User: A glutamate on S-adenosylmethionine decarboxylase proenzyme from Cellulomonadaceae sits ringed by the light chain of an antibody Fv. How does the rest of the site look?

Target sequence: MPTDQVNRNLVYVFDVSGGDPALLDDETTVRTCIAQVVDRAGLTPLGETSHRFAPQGFSMATLLAESHLAVHTWPEEGTAYLTLTTCRAPSSGSFEEDTRSLLRETFSAAGVTVRTLL

Starting Fv: VH: QVQLVQSGAEVKKPGSSVKVSCKASGGTSNMHIFSWVRQAPGQGLEWMGWINMKIGKTNYAQKFQGRVIITADESSNTAYMELNSLKSEDTAVYYCAKLVVEPYYDSGGPGLRRIFIWGQGTMVTVSS VL: DIVLTQTPLSLPVSLGDQASISCRSSQSLVSRFGNNQLHWYLQKPGQSPKLLIYKASNRLSGVPDRFSGSGSGTDFTLKISRVEAEDLGVYFCSQWMGTTPWTFGAGTKLELK

Co-folded model of the target and the binder:
């Protein structure tokens, strides 16, 4: 029985491991990935902020009408993570698996895991 | 298991160029970085640069900037290193090394590590 | 570029001796994730370098436990508790941090007295 009279925030955390360092450090690669995740989730981007680390690494956060999304990369470790907070489940029941596959392909990763909080 | 096979030894005259190939085969590595490292006789290892063959991005060691060109052919999974304006001090063994992900198991359970697999090396001799 | 300084450059030993090789880095090798990105290789004559120790202290599979790596930040040590004939060769420390230049120490030749 649904009891969600109050909006519940869903938090997805995707952890990328064994990724290609040049792809993880490539701003265009990361930005394209973010745009695809937002589009697949059916969410509305409002603005963004980003930072390129010296000597490497990239972080970006996208403000959404429904909440936010962030990506952080560590080329030196071959890792990244993507967090998505939203007040409703994405419209597709395959969102988690599709996003895992996108991240694996995007960063040529050996593994991508997903956790859902809240 | 990924294996790297490099082209054969070469003898060159000063002022000429050399192009060494490195073909990767086997395994299912998702990594796209090939590095080139050389070793003059009796000396240490010297990194020359890398290429990511998926996006074509390169990074060259400052010492070789302007003389080295690293390229790749993704369809044949082959990287190339071209060194121009050869001098006698360029006499060395030239290695390619490919970044791969290797699974491992220890007392903490399964894990992944990123390591370089090395080719057999290509001797380039520049006679003065 | 990060400079790695190895000492000694030559290390004569008798079989059964303990050997100790030092590697000092011009900059900290601790990644933003807290891991030391320092690795140790052994190169035998006529062969390509072979990785022994990954991330300062982690032995690869098949590397005997007489090899141990230690250190953090800028100072690292490789120890061989009882040198065997198969351990002879040149040892290199190396650092590689993702997309930045890959650099090596000058090498330490482990050889019989």
């Amino acid at each position: 029985m649904p009891t969600d009279q109050v909006n519940r925030n869903l938090v997805y955390v995707f952890d990328v491991s064994g990724g290609d360092p040049a792809l993880l450090d490539d701003e265009t690669t990361v930005r394209t990935c973010i745009a695809q995740v937002v589009d697949r989730a059916g969410l509305t981007p409002l603005g963004e902020t980003s930072h390129r680390f010296a000597p490497q690494g990239f972080s970006m956060a996208t403000l959404l009408a429904e909440s936010h999304l962030a990506v952080h990369t560590w080329p030196e470790e071959g890792t990244a993570y993507l967090t998505l907070t939203t007040c409703r489940a994405p419209s597709s029941g395959s969102f988690e698996e599709d996003t895992r596959s996108l991240l694996r392909e995007t960063f040529s990763a050996a593994g991508v895991t997903v956790r859902t909080l809240l | 298991q990924v294996q790297l096979v490099q082209s054969g030894a070469e003898v060159k005259k000063p002022g000429s160029s050399v192009k060494v190939s490195c073909k990767a085969s086997g395994g299912t590595s998702n990594m796209h970085i090939f590095s080139w490292v050389r070793q003059a006789p009796g000396q240490g290892l010297e990194w020359m640069g890398w290429i990511n063959m998926k996006i074509g991005k390169t990074n060259y060691a400052q010492k070789f900037q302007g003389r080295v060109i690293i390229t790749a052919d993704e369809s044949s999974n082959t990287a190339y290193m071209e060194l121009n304006s050869l001098k006698s001090e360029d006499t060395a063994v030239y290695y390619c090394a490919k970044l791969v992900v290797e699974p491992y198991y220890d007392s903490g359970g399964p894990g992944l590590r990123r390591i370089f697999i090395w080719g057999q090396g290509t001797m380039v001799t520049v006679s003065s | 570029d990060i400079v790695l300084t190895q000492t000694p450059l030559s290390l004569p030993v008798s079989l059964g001796d303990q050997a100790s090789i030092s590697c000092r880095s011009s900059q900290s090798l601790v990644s933003r994730f807290g891991n030391n990105q320092l690795h140790w290789y052994l190169q035998k004559p006529g062969q390509s370098p072979k990785l022994l120790i990954y991330k300062a202290s982690n032995r690869l599979s098949g590397v005997p436990d007489r090899f141990s790596g230690s250190g953090s930040g800028t100072d690292f040590t490789l120890k061989i508790s009882r040198v065997e004939a198969e351990d002879l060769g040149v040892y290199f420390c190396s650092q590689w941090m993702g997309t930045t230049p890959w650099t090596f120490g000058a090498g330490t030749k482990l050889e019989l007295k």

Model: That residue is Glu77, beside Trp74 and Glu76. The heavy chain covers the target from Gly18 to Leu23, and around Ser108. All structures and binding outcomes here come from a prediction model, not from measurement.

Binder residues are marked HC (heavy chain) or LC (light chain) and numbered sequentially along each chain; unmarked residues are the target's. Each variant is compared with the parent, the best design so far.

User: What does HC M31V/LC T100L do?

Model: It is predicted to be harmless, and the parent stays. In CDR-H1, the shorter HC Val31 keeps Asp20 but no longer reaches Gly18 or Gly19. LC Leu100 rests against Pro55, as threonine does.

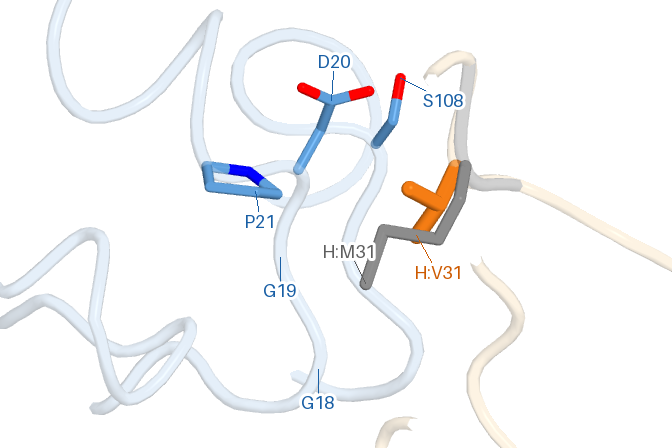
HC M31V near Gly18, Gly19 and Asp20, with the old side chain gray, the new one orange and target residues blue. Throughout, dashed lines are the polar contacts of just the one model drawn; only those that persist from model to model count as bonds in the text.

User: And HC H32K/LC T99S?

Model: The predicted effect is neutral, so neither swap is kept. HC Lys32 loses histidine's hydrogen bond to Ser108, while LC Ser99 trades packing on Pro21 and Asp25 for a hydrogen bond to Asp25. A salt bridge forms between HC Lys57 and Asp26, so gains may offset losses.

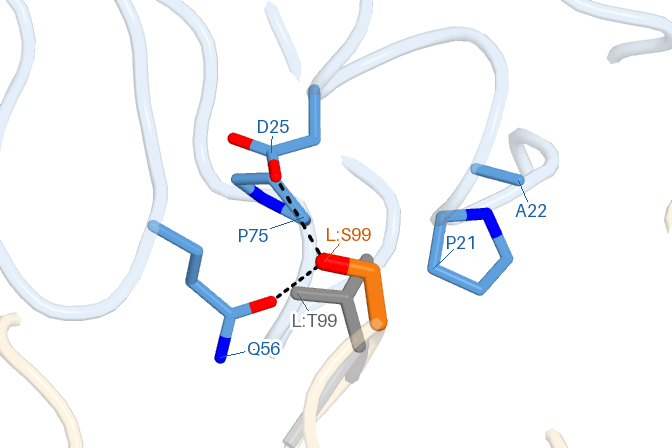
LC T99S near Pro21, Asp25 and Gln56.

User: How does HC K54R/LC R32T fare?

Model: It is predicted to bind better and becomes the parent. In CDR-H2, HC Arg54 keeps lysine's contacts with Leu23 and the Glu105 backbone, and its broader guanidinium also bonds to Ser108. HC Asn30 gains bonds to the Gly18 and Ser108 backbones. LC Thr32 replaces a salt bridge to Glu76 with a hydrogen bond. The heavy-chain gains are a plausible cause, though neither swap is isolated.

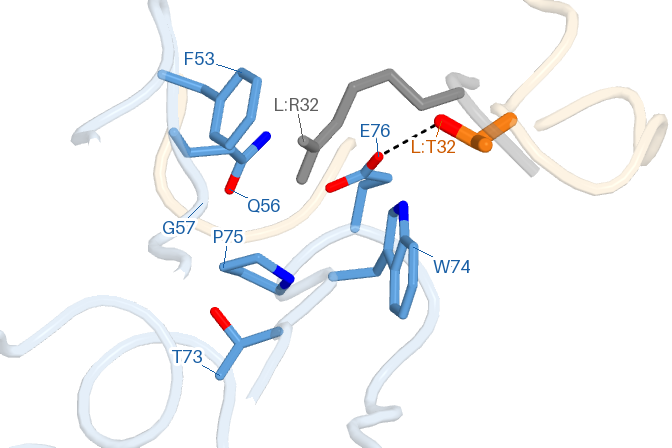
LC R32T near Phe53, Trp74 and Glu76.

User: What about HC I33V/HC R54Y/LC G98H?

Model: It is expected to be a much weaker binder and is dropped. With no reliable pose, the cause is uncertain. The swaps shorten a side chain lying on Pro21 and Ala22, remove the arginine bonding to Glu105 and Ser108, and add bulk near Gln56.

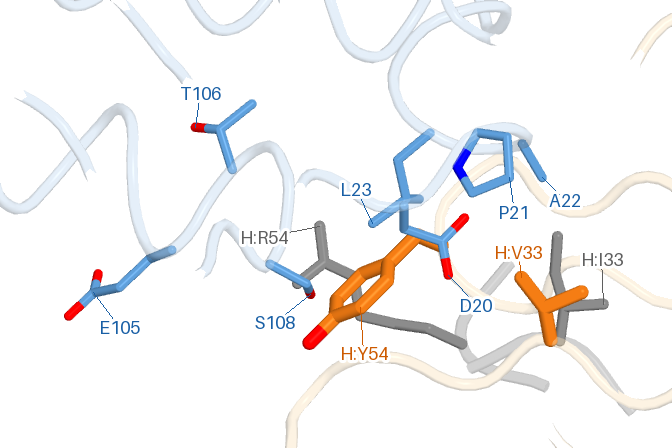
HC R54Y/HC I33V laid onto the parent's pose, near Pro21, Ala22, Glu105 and Ser108.

User: What happens with LC F33L?

Model: It is level with the parent by the score and is not kept. Leucine covers Trp74 and Glu77 as phenylalanine does, suggesting that this CDR-L1 position needs no aromatic ring.

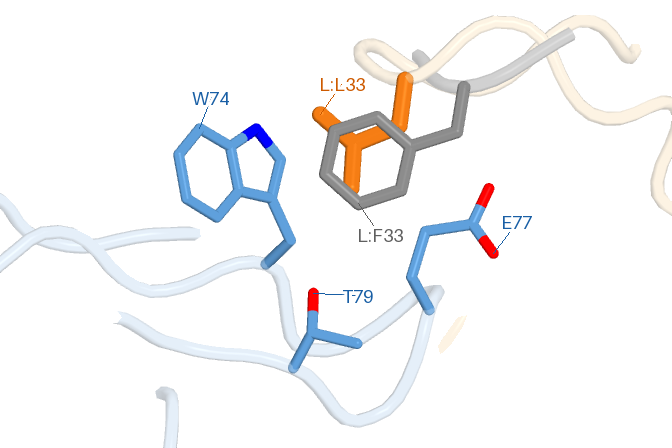
LC F33L near Trp74 and Glu77.

User: And HC I33P/HC R114K/LC S31N?

Model: The predicted effect is strongly negative, and the parent stands. No dependable pose emerges. Proline could distort CDR-H1 beside Pro21, but the other swaps alter hydrogen-bond donors to the Pro75–Glu77 stretch, so the blame is unresolved.

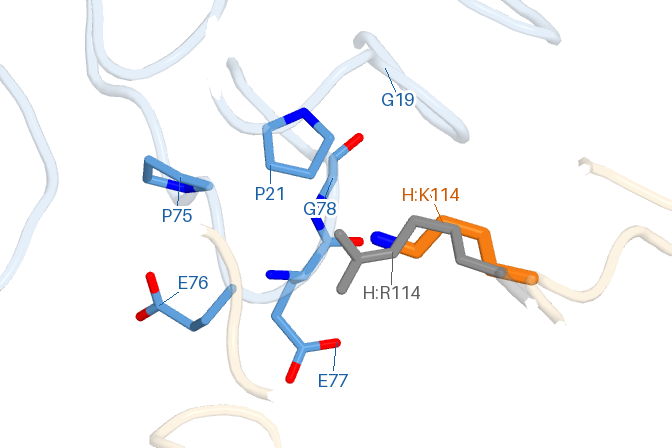
HC R114K near Pro75, Glu76 and Glu77.

User: How about HC I33L/HC R114K/LC K55N?

Model: This is predicted to be harmless, leaving the parent in place. HC Leu33 only grazes Pro21, and LC Asn55 loses an already faint contact with Glu77. HC Lys114 bonds to the Glu76 and Glu77 backbones, so that lysine alone probably does not explain the previous result.

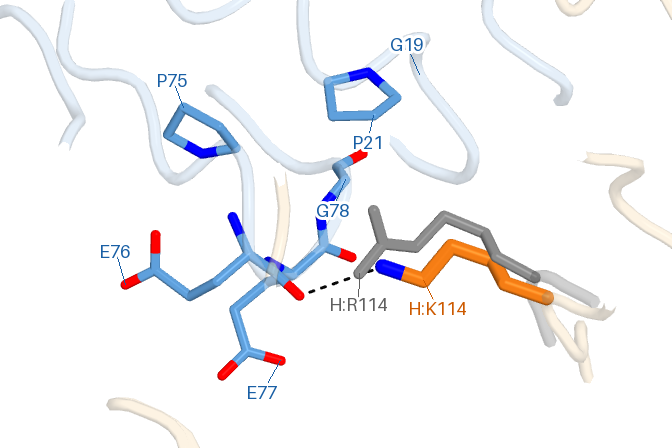
HC R114K near Glu76, Glu77 and Gly78.

User: What does LC S31T change?

Model: It is predicted to bind about as well and is set aside. Threonine retains a hydroxyl for bonding to Glu77 and adds packing there and on Glu76, while HC Asn30 loses its Gly18 and Ser108 backbone bonds.

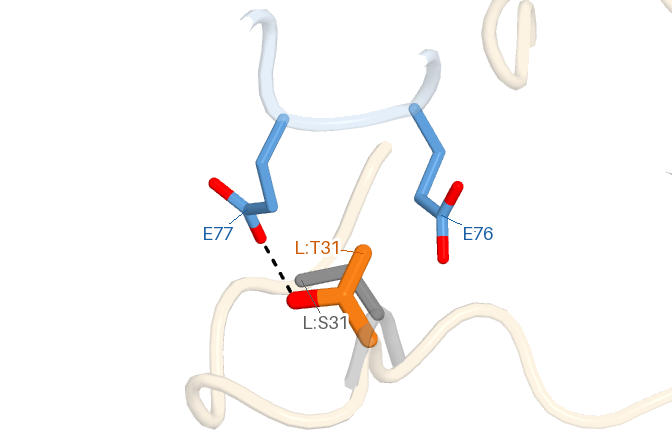
LC S31T near Glu76 and Glu77.

User: And HC H32K by itself?

Model: It is far inferior by the score and is discarded. Lysine keeps the backbone bond to Asp20 but loses Ser108, and HC Asn30 lets go of the Gly18, Ser108 and Ala109 backbones. The same swap was tolerated with LC T99S in the starting design, so its cost seems to depend on context, perhaps on whether neighbouring bonds survive.

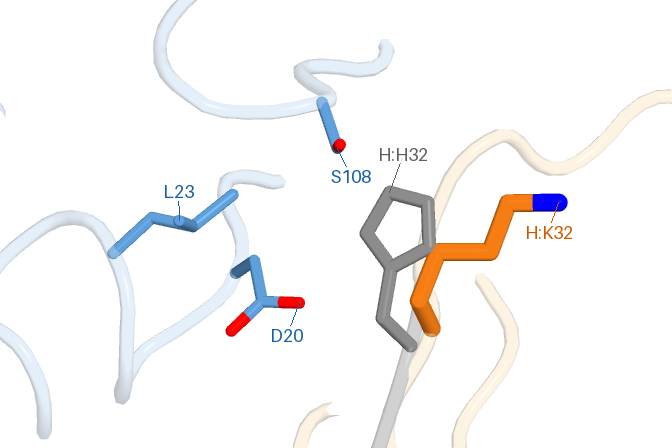
HC H32K near Asp20, Leu23 and Ser108.

User: What comes of HC R54G/HC L99I/LC F33L?

Model: It is predicted to bind much worse, and the parent remains. The model finds no convincing pose. Since LC F33L is tolerated alone, suspicion falls on removing the arginine that reaches Glu105 and Ser108, or on reshaping the CDR-H3 leucine against Pro21.

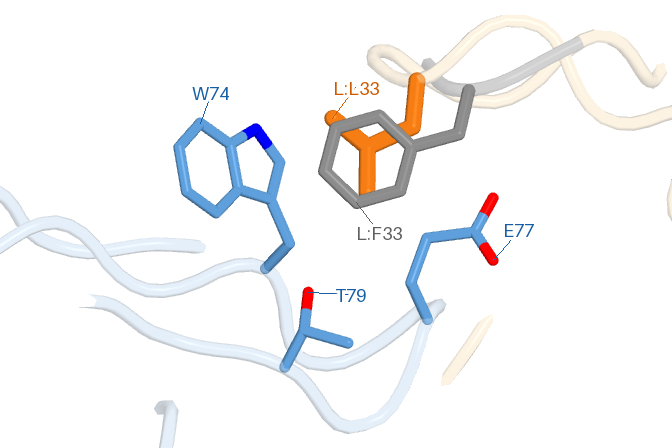
LC F33L near Trp74 and Glu77.

User: And LC W96R?

Model: This swap is predicted to be very harmful and is rejected. The CDR-L3 tryptophan lies against Pro21, whereas the arginine variant has no trustworthy pose. A flexible, charged side chain may fit poorly beside that nonpolar ring or unsettle the loop.

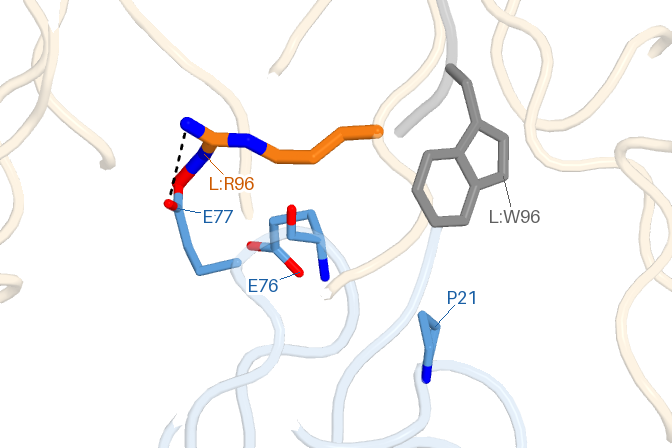
LC W96R near Pro21, Glu76 and Glu77.

User: How does LC F33R/LC W96Y/LC M97F do?

Model: The predicted effect is neutral, so the parent is unchanged. LC Arg33 keeps Glu77 but leaves Trp74, and LC Phe97 adds packing on Glu76. LC Tyr96 makes no lasting target contact, which suggests that an aromatic ring there matters more than touching Pro21.

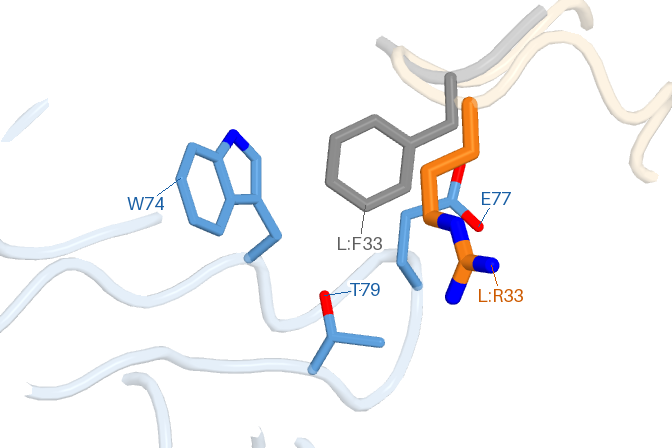
LC F33R near Trp74 and Glu77.

User: What about LC T32R/LC F33L/LC Q37Y?

Model: It is expected to be a stronger binder and becomes the parent. The restored LC Arg32 forms a salt bridge with Glu76 and bonds to the Thr73 backbone. LC Leu33 touches Glu77. Where glutamine had become only a faint contact, the longer LC Tyr37 packs on Glu77 and hydrogen-bonds to it and to the Glu76 backbone. These donors suit an acidic patch, though no swap can take sole credit.

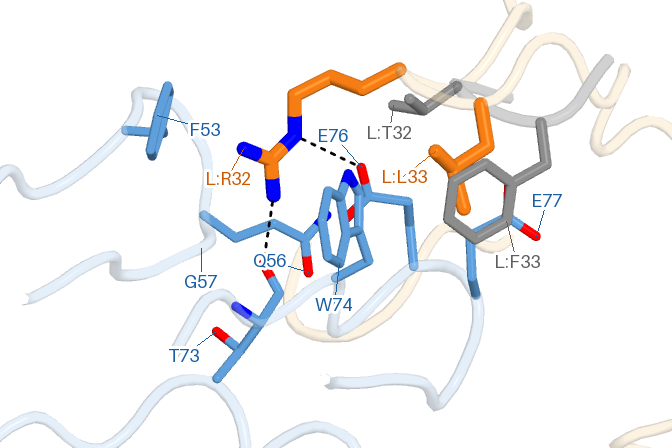
LC T32R/LC F33L near Thr73, Trp74, Glu76 and Glu77.

User: And HC L112W/LC R32V/LC G98R?

Model: It is far inferior by the score and goes no further. Without a credible pose, the explanation is guesswork. Valine cannot form the Glu76 salt bridge, tryptophan may crowd leucine's place on Ser17 and Ala110, and arginine may not fit where glycine sits.

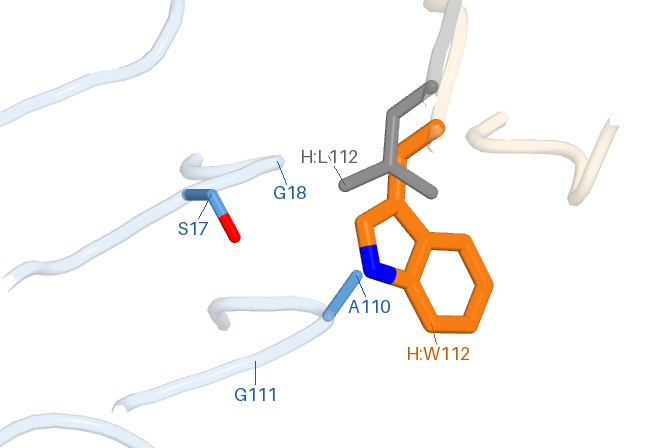
HC L112W near Ser17, Gly18 and Ala110.

User: What does HC R114H do?

Model: It is predicted to be helpful and is carried forward. In CDR-H3, arginine bonds to the Pro75 and Glu76 backbones. Histidine instead packs on Gly18 and Pro21 and bonds to the Gly19 backbone. A compact polar ring seems to suit this glycine-rich loop, where the backbone is accessible.

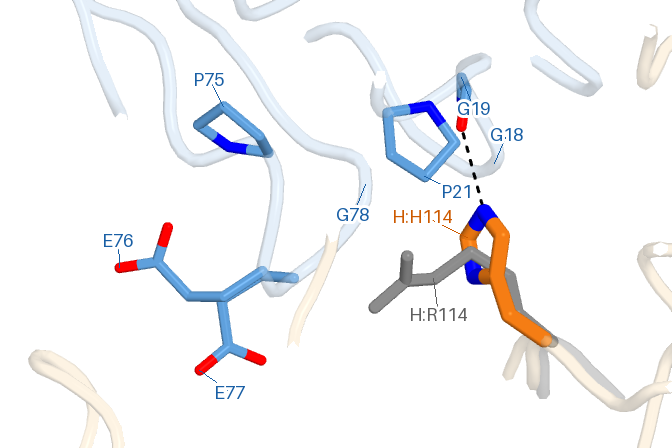
HC R114H near Gly18, Gly19, Pro21 and Glu76.

User: How about LC R32G/LC Y37N/LC G98L?

Model: It is predicted to bind worse, so the parent holds. LC Gly32 reaches Glu76 only through its backbone, and the short LC Asn37 scarcely meets either glutamate. LC Leu98 gains packing on Pro21, Ala22 and Asp25, but LC Met97 loses its bond to Gln56. The new packing apparently cannot repay the lost polar contacts.

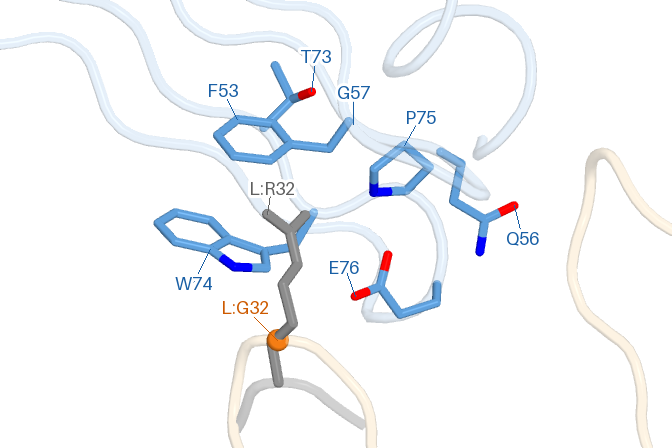
LC R32G near Thr73, Trp74 and Glu76.

User: And HC M31L?

Model: It is predicted to be harmless and is not adopted. Leucine keeps Asp20 and gives up Gly19, much as valine does, so methionine's extra reach seems dispensable.

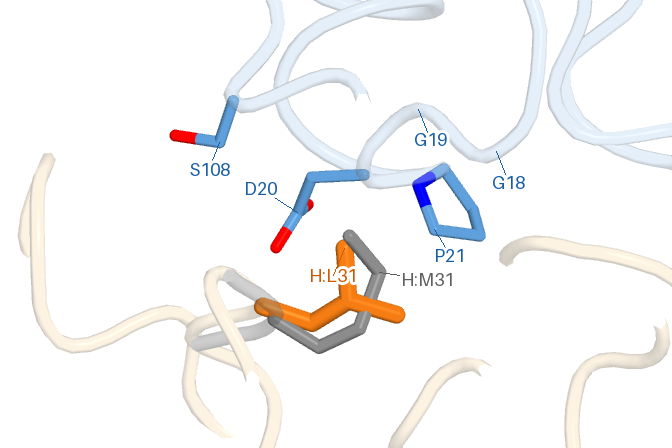
HC M31L near Gly19 and Asp20.

User: Which design is best overall?

Model: The one carrying HC K54R/HC R114H/LC F33L/LC Q37Y, with LC Arg32 back as it began. It is predicted to bind far better than the start, with a confidently modelled interface.

Final Fv: VH: QVQLVQSGAEVKKPGSSVKVSCKASGGTSNMHIFSWVRQAPGQGLEWMGWINMRIGKTNYAQKFQGRVIITADESSNTAYMELNSLKSEDTAVYYCAKLVVEPYYDSGGPGLRHIFIWGQGTMVTVSS VL: DIVLTQTPLSLPVSLGDQASISCRSSQSLVSRLGNNYLHWYLQKPGQSPKLLIYKASNRLSGVPDRFSGSGSGTDFTLKISRVEAEDLGVYFCSQWMGTTPWTFGAGTKLELK

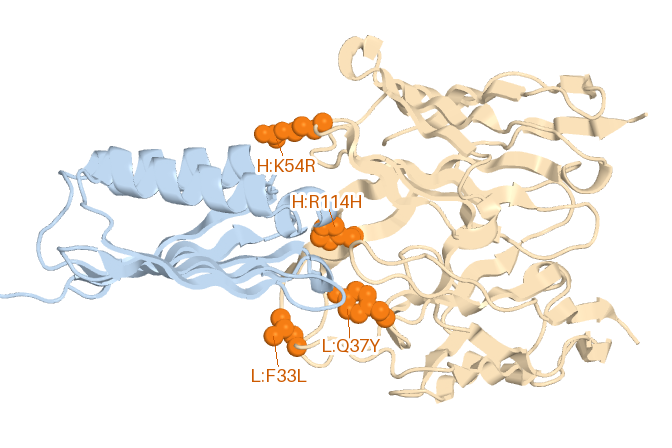
The whole final complex, with the target pale blue, the binder pale orange and side chains that differ from the start as orange spheres.

User: What does this target want from a binder?

Model: The predictions favor hydrogen-bond donors around Glu76 and Glu77: a hydroxyl at LC 31, arginine at LC 32, asparagine at LC 35 and tyrosine at LC 37. On the heavy chain, they favor histidine at HC 114 against Gly18–Pro21, with HC Asn30, HC His32 and HC Arg54 gathered around Ser108. Nonpolar side chains at HC 33 and HC 99 cover Pro21. Several of these preferences rest on combined swaps or on residues never varied.

HC 31 and LC 33 look permissive. The clearest things to avoid are arginine in place of the aromatic at LC 96 and, in the improved background, lysine at HC 32. Losing the positive charge at HC 54, putting proline at HC 33 and enlarging LC Gly98 also look risky, although each appears only alongside other swaps.